# Substitutions in a nanobody designed against a plant protein kinase domain

The target was a protein kinase domain-containing protein from Mesangiospermae.

Target sequence: MHYMAPEARMAAHKLSPKCDVYSFGIVLLEMLTGRTPDNGGINSDGKGLESFVRKAFRQRRPLTEIIDPMLLQEVHAKKQVVRAFHIALNCTELDPEVRPKMRLVSDSLDRI

Starting nanobody, numbered sequentially along the chain: EVQLVESGGGLVQAGGSLRLSCVASGITISNLFMAWYRQPPGNERDWVATIDGDDTYYADSVKGRFTVSRDNAKNTLYLQMNSLEPEDTATYYCWDFGDGIWGQGTLVTVSS

The predicted pose of the binder on its target:
């Protein structure tokens, strides 16, 4: 449910490869933040993990408040973390047409 | 309502320079995570550059040639493009991490 693309939740006939891209984006957000998609129901506006992350960026919250603390011990390059958030947020765009194809996602991750 | 409006595109000869502008309204862009993307004809949008506070990040294909910056007083994001090559031909978009908003884009055509 929480990994499922919004359009797939509303109508099964709207399933496409872009739904898988969305689900991957949610997984990536989980890895980066250490938060489950269900923890989105605990955030300040009751929305999911994707919405939580976007709101945090809009509010200029320090990355140290968003990133999984375990990653802070092992990641020294701010660029790599920022780039990964880029990819995850592009994958979880509401409009499936603006989401990247999975090959572009894979290539982008290789270039971090 | 949040809006991003790109401008400054046009026809330029290889080796030339252009400066693109992205004027934001409905949000204050100071210290926001913002990015430039480009979509070459017949291809997907691909990442170009990101600005996060004073930190900047660039795709390998543009590193050393492009510079992203912002003017907080004008609420405007810039992309200075130098040493342009025909493969830089694309529609350029600015993008706001927090709101997931894209502008309409500005076309850059680099001729040999």
């Amino acid at each position: 449910m929480h990994y499922m693309a919004p359009e797939a939740r509303m109508a099964a006939h709207k399933l496409s490869p872009k739904c898988d891209v969305y689900s991957f984006g949610i997984v990536l957000l989980e890895m980066l933040t250490g938060r489950t998609p269900d923890n989105g129901g605990i955030n300040s506006d009751g929305k999911g993990l994707e919405s939580f992350v976007r709101k945090a960026f809009r509010q200029r919250r320090p990355l140290t408040e968003i990133i999984d603390p375990m990653l802070l011990q092992e990641v020294h390059a701010k660029k790599q973390v920022v780039r990964a958030f880029h990819i995850a947020l592009n994958c979880t765009e509401l409009d499936p047409e603006v989401r990247p194809k999975m090959r572009l996602v894979s290539d982008s991750l290789d270039r971090i | 309502e949040v809006q991003l409006v790109e401008s400054g595109g046009g026809l330029v000869q290889a080796g030339g320079s252009l400066r693109l502008s992205c004027v934001a309204s409905g949000i204050t862009i100071s210290n926001l995570f913002m990015a430039w993307y480009r979509q070459p004809p017949g291809n997907e949008r691909d990442w170009v550059a990101t600005i996060d506070g004073d930190d900047t990040y660039y795709a390998d294909s543009v590193k050393g040639r492009f510079t992203v910056s912002r003017d907080n007083a004008k609420n405007t994001l810039y992309l200075q493009m130098n040493s342009l090559e025909p493969e830089d031909t694309a529609t350029y978009y600015c993008w706001d991490f927090g709101d997931g908003i894209w502008g309409q884009g500005t076309l850059v055509t680099v001729s040999s």

All structures and changes in binding described here were computational predictions, and none was checked by experiment.

## 1. F33D

The CDR1 substitution F33D was predicted to impair binding. In the incumbent, at this point the starting design, F33 lay against the target's hydrophobic F57, L63 and V82. The variant could not be placed reliably on the target. Aspartate is short and costly to remove from water, so it probably suited this nonpolar patch poorly.

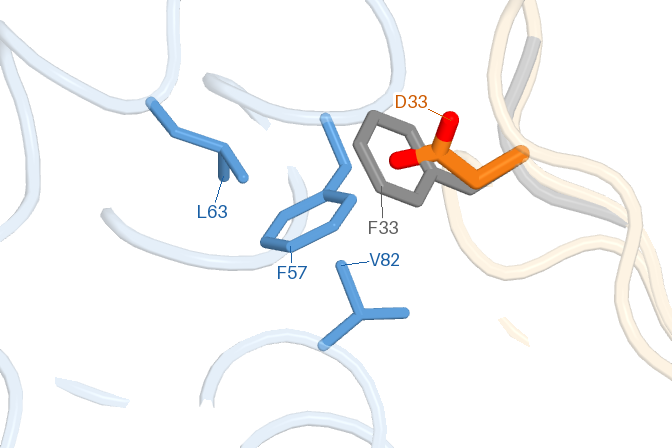
F33D near target F57, L63 and V82, overlaid on the earlier pose, with the old side chain gray, the new one orange and target residues blue. The close-ups each come from a single predicted structure, whose polar contacts are dashed; the text counts only contacts that most of the models share.

## 2. F97L

Impaired binding was also predicted for F97L, in CDR3. The ring of F97 had rested against target F57, H86 and L89, whereas the leucine variant had no dependable binding pose. Hydrophobicity alone was apparently insufficient here, perhaps because a shorter, branched side chain fitted the site less well.

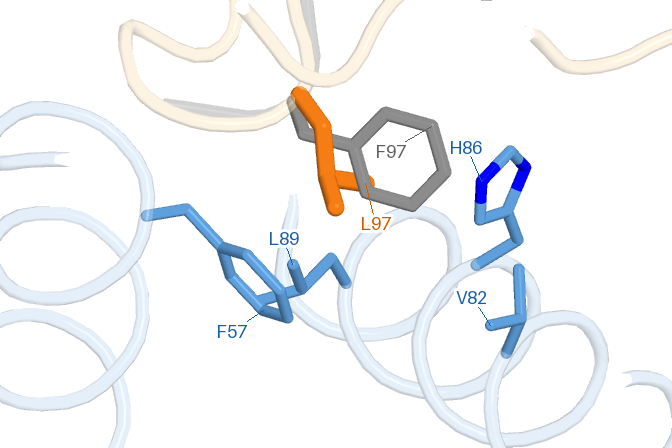
F97L with target F57, V82, H86 and L89.

## 3. Y57S

In CDR2, Y57S was predicted to impair binding. The nanobody's Y57 had leaned on target K79, and without it the modelled complex became uncertain. An aromatic ring can cover the hydrocarbon stem of a lysine, a contact that serine was probably too small to supply.

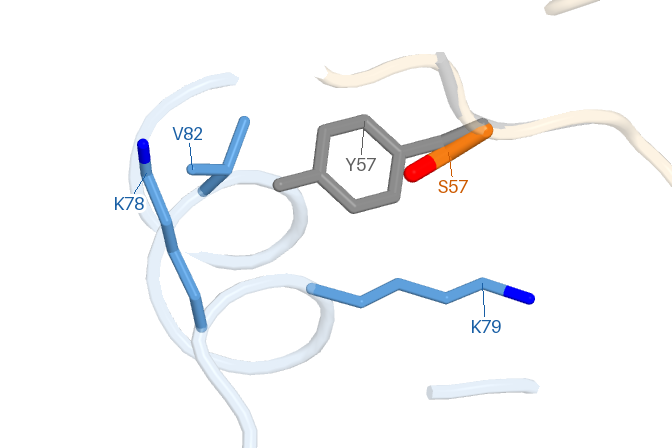
Y57S near target K78, K79 and V82, overlaid on the earlier pose.

## 4. T50L

The variant carrying T50L, also in CDR2, was expected to bind less well. T50 had both touched target H86 and formed a hydrogen bond with it. No trustworthy pose emerged with leucine, which lacks a hydroxyl and may have been too bulky beside the histidine.

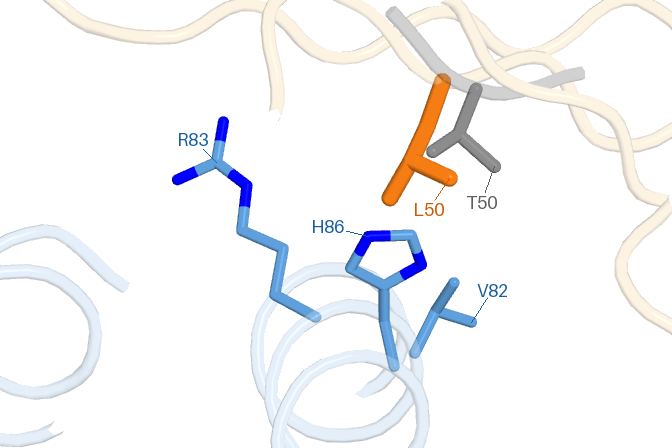
T50L with target V82, R83 and H86.

## 5. T28Q and N31L

Together, the CDR1 substitutions T28Q and N31L were predicted to impair binding. The backbone of T28 had hydrogen-bonded to target R60, which N31 only grazed. The variant's placement was unreliable, and these contacts offered no clear explanation or way to divide the blame.

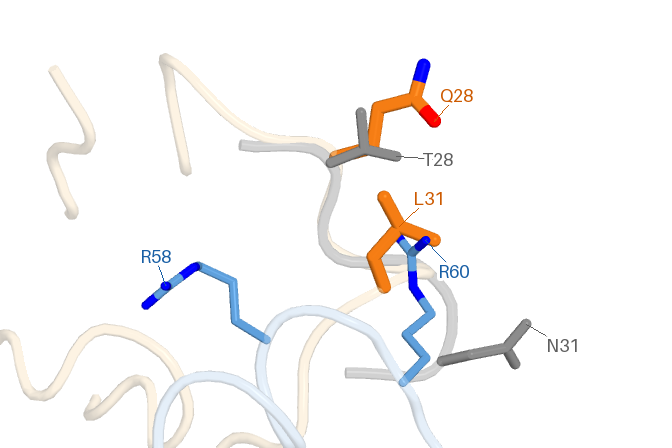
T28Q and N31L near target R58 and R60, overlaid on the earlier pose.

## 6. T50V and D99S

Pairing T50V with the CDR3 substitution D99S was likewise predicted to impair binding. Valine kept the shape of T50 but not the hydroxyl that had bonded to target H86, while serine removed the charge behind D99's salt bridge with target R58. The resulting pose was too uncertain to interpret, and neither substitution could be singled out.

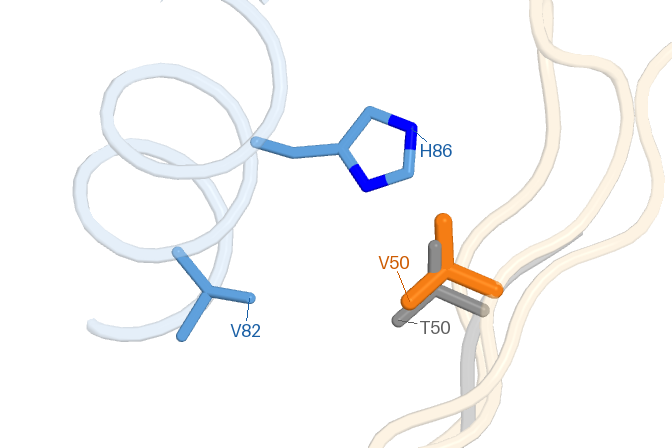
T50V with target V82 and H86.

## 7. F97M

F97M was predicted to improve binding greatly. M97 retained the phenylalanine's contacts with target F57, H86 and L89, reached F85 as well, and formed a backbone hydrogen bond to R54. Its flexible, unbranched chain probably fitted where a rigid ring or branched leucine could not.

The gain came despite the loss of hydrogen bonds from the nanobody's T28 backbone to target R60, and from its Y37 and T50 to target H86. This variant became the incumbent.

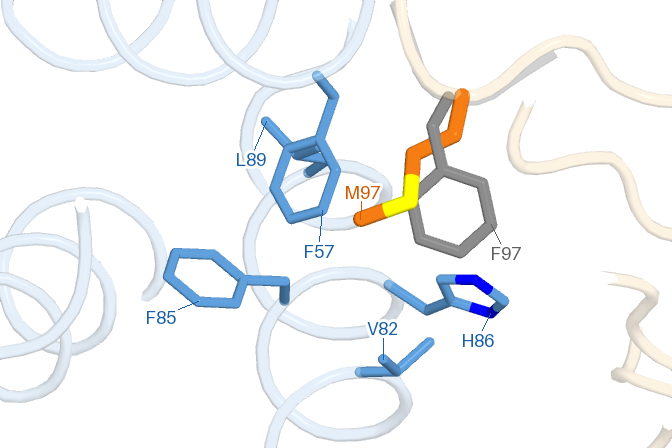
F97M with target F57, V82, F85, H86 and L89.

## 8. L32A and M97F

Combining L32A in CDR1 with the reversion M97F was predicted to impair binding. L32 had only brushed target R58 and R60, and alanine brushed R60 alone. F97 touched target F57 and H86 but gave up methionine's contacts with F85, L89 and R54.

The hydrogen bonds from the nanobody's T28, Y37 and T50 returned, while its F33, D46 and W102 lost contact with target V82, L104 and V98, respectively. The reversion was the likelier cause, given the preceding variant, although L32A may have contributed.

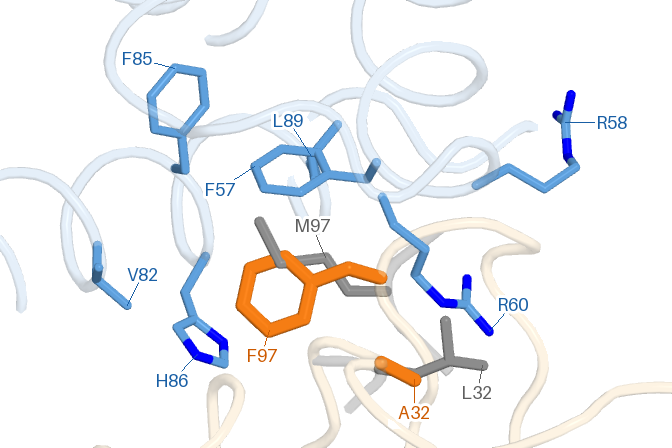
L32A and M97F with target F57, R58, R60, F85, H86 and L89.

## 9. D55E and M97K

A severe impairment of binding was predicted for D55E, in CDR2, together with M97K. D55 had formed a salt bridge with target K78, and glutamate preserved the charge on a longer chain. Lysine brought a positive charge to the largely hydrophobic site that M97 had filled. No credible pose was obtained. The cost of burying that charge was a plausible cause, but the substitutions were not tested separately.

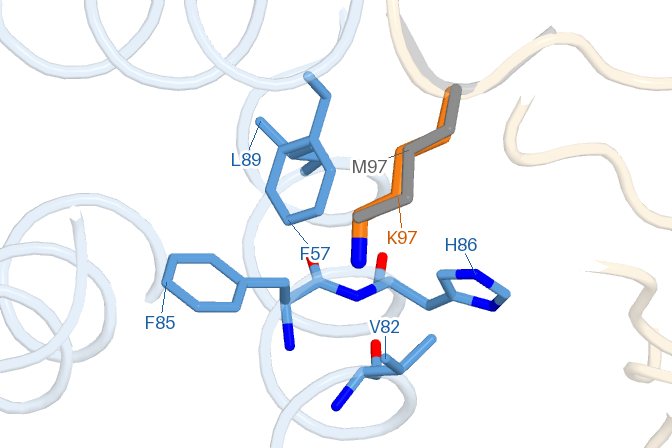
M97K near target F57, V82, F85, H86 and L89, overlaid on the earlier pose.

## 10. T28D and F33Y

The pair T28D and F33Y was predicted to improve binding. T28 had made no lasting contact in the incumbent, whereas D28 lightly touched target R60, whose positive charge may have favored an acidic neighbor. Y33 kept the phenylalanine's contacts with target F57 and V82, and the nanobody's T50 regained its hydrogen bond to target H86. Neither substitution could be credited alone, and both joined M97 in the new incumbent.

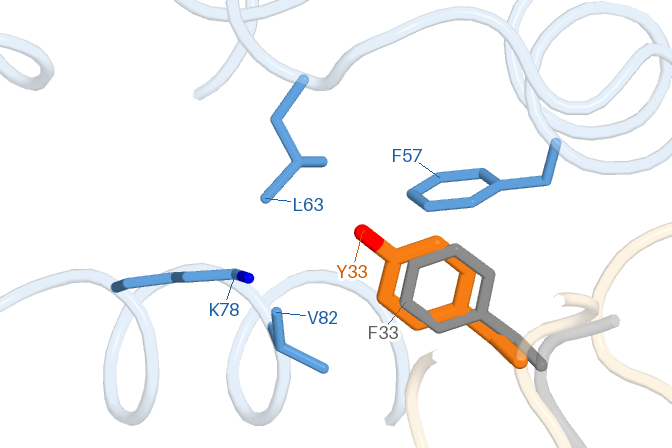
F33Y with target F57, L63, K78 and V82.

## 11. G100E

In CDR3, G100E was predicted to impair binding sharply. Glycine had made only glancing contact with target R54 and E93. Glutamate pressed against both and formed a salt bridge with R54, and the nanobody's W95 gained a hydrogen bond to E93. However, the new carboxylate also sat close to the target's acidic E50 and E93. Repulsion, perhaps with the loss of glycine's backbone freedom, seemed to outweigh the added contacts.

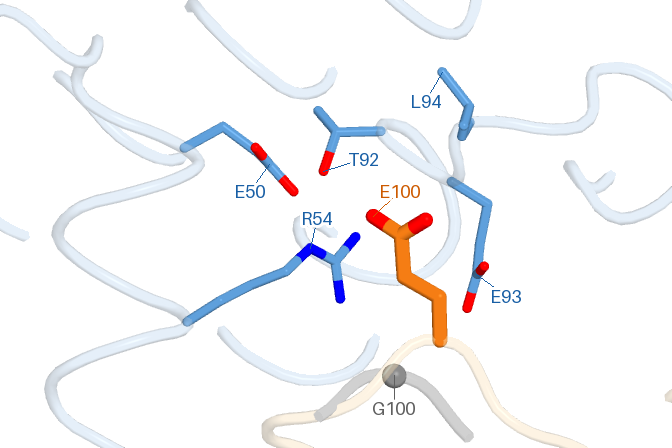
G100E with target E50, R54, T92, E93 and L94.

## 12. Y33L

Y33L was predicted to leave binding essentially unchanged. Like tyrosine, leucine lay against target F57 and V82, and it also touched H86. Considered alongside F33D, this suggested that the position needed nonpolar bulk but not necessarily a ring. The incumbent kept Y33.

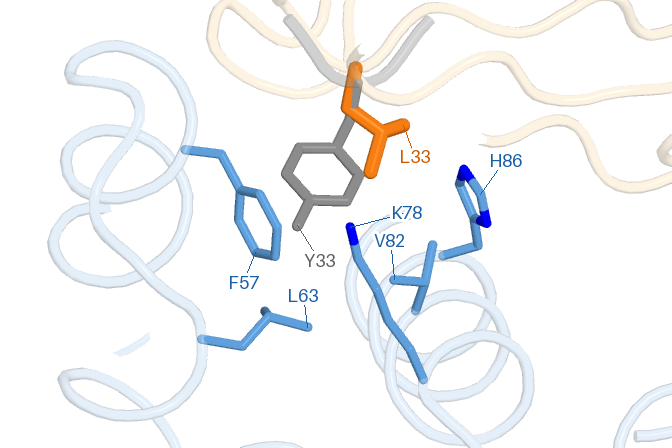
Y33L with target F57, L63, K78, V82 and H86.

## 13. T50S

Although chemically conservative, T50S was predicted to impair binding greatly. Threonine had been in close, hydrogen-bonded contact with target H86, which serine scarcely reached. The nanobody's Y33 gained a hydrogen bond to H86 but left target F57, and the nanobody's Y57 lost contact with target V82. Threonine's methyl group may therefore have helped to position both its own hydroxyl and the neighboring side chains.

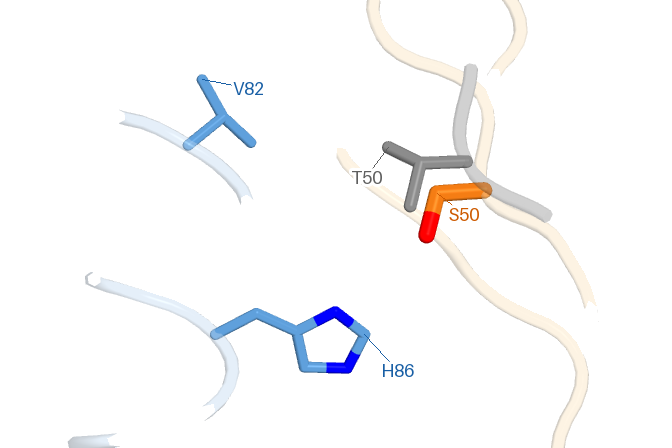
T50S with target V82 and H86.

## 14. Y33W and D52N

Y33W combined with the CDR2 substitution D52N was expected to impair binding. Tryptophan kept tyrosine's contacts with target F57 and V82 and extended to L63. Neutral N52, however, made no persistent contact where D52 had formed a salt bridge with target K78. The backbone hydrogen bond from the nanobody's M97 to target R54 also disappeared. The lost charge pair, the larger ring or both could have been responsible.

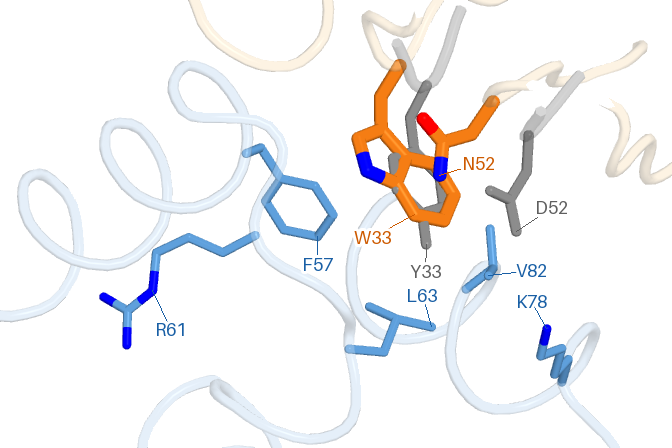
Y33W and D52N with target F57, R61, L63, K78 and V82.

## 15. S30G

No appreciable change in binding was predicted for S30G, in CDR1. The backbone of S30 had hydrogen-bonded to target R60, while glycine had no stable contact with the target. That bond apparently contributed little, and the incumbent was retained.

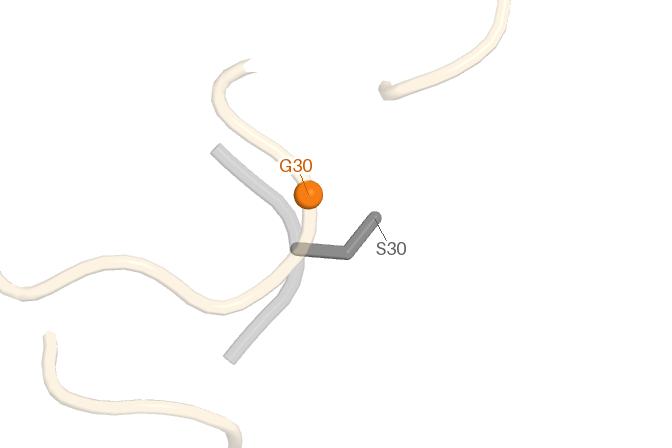
S30G, with no target residue near enough to be drawn.

## 16. D99N

D99N was predicted to improve binding. Aspartate had both lain against target R58 and formed a salt bridge with it, whereas asparagine kept only the close contact. The hydrogen bond between the nanobody's T50 and target H86 was lost too, so the contacts did not account for the gain. A neutral amide may have cost less to remove from water. The variant became the incumbent.

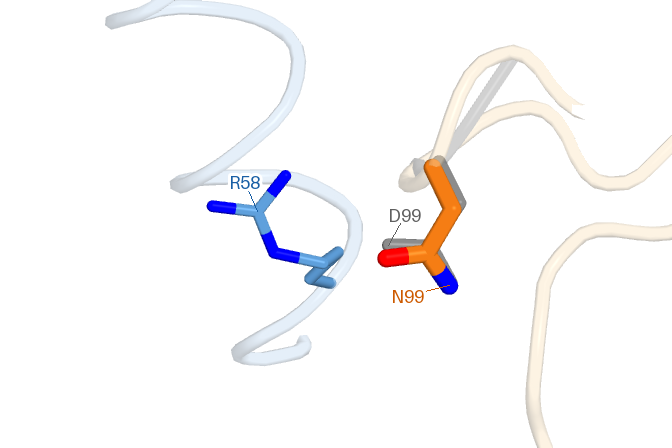
D99N with target R58.

## 17. Y57F

Predicted binding stayed about the same with Y57F. The nanobody's tyrosine had rested against target K79 and V82, and phenylalanine did likewise while also touching K78. Together with Y57S, this implied that the ring mattered more than the hydroxyl. The incumbent kept Y57.

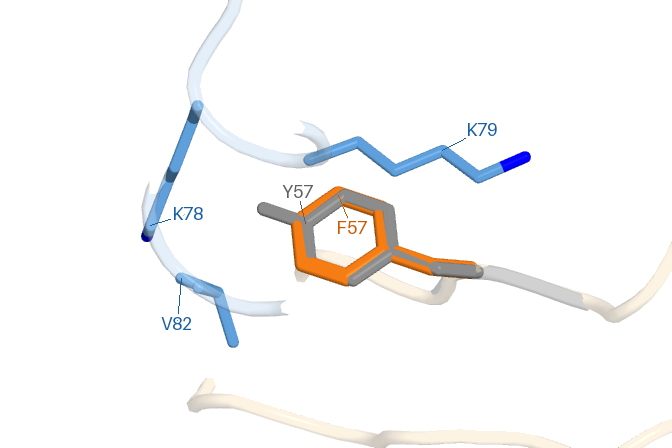
Y57F with target K78, K79 and V82.

## The final design and the target's preferences

The best design was variant 16, which carried T28D, F33Y, F97M and D99N. Its interface was modelled with confidence, and it was predicted to bind far better than the starting nanobody.

Final sequence: EVQLVESGGGLVQAGGSLRLSCVASGIDISNLYMAWYRQPPGNERDWVATIDGDDTYYADSVKGRFTVSRDNAKNTLYLQMNSLEPEDTATYYCWDMGNGIWGQGTLVTVSS

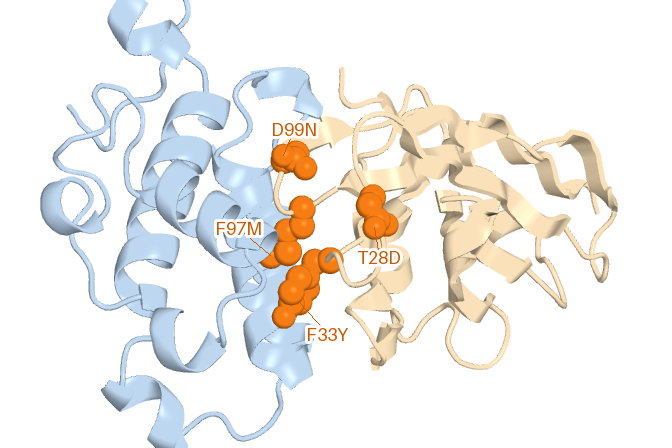
The final complex, with the target pale blue, the nanobody pale orange and the side chains that differ from the start as orange spheres.

The predictions favored close coverage of the target's F57, V82, F85, H86 and L89. At nanobody position 97, flexible methionine served better than phenylalanine or leucine. Position 33 accepted phenylalanine, tyrosine or leucine, and position 57 needed a ring more than a hydroxyl. Threonine was preferred at position 50, even though its hydrogen bond to target H86 came and went.

Charge was useful only in the right setting. The nanobody's D52 and D55 remained paired with target K78, although neither was tested alone, while neutral asparagine was preferred at position 99 beside target R58. The nanobody's Y37, E44, D46, W47, W95 and W102 also lined the interface but were never varied.

The predictions argued against placing charge on the hydrophobic patch, shrinking nanobody residues 50 or 57 to serine, and putting glutamate at position 100 beside target E50 and E93. Overall, they favored well-fitted side chains over additional hydrogen bonds or salt bridges.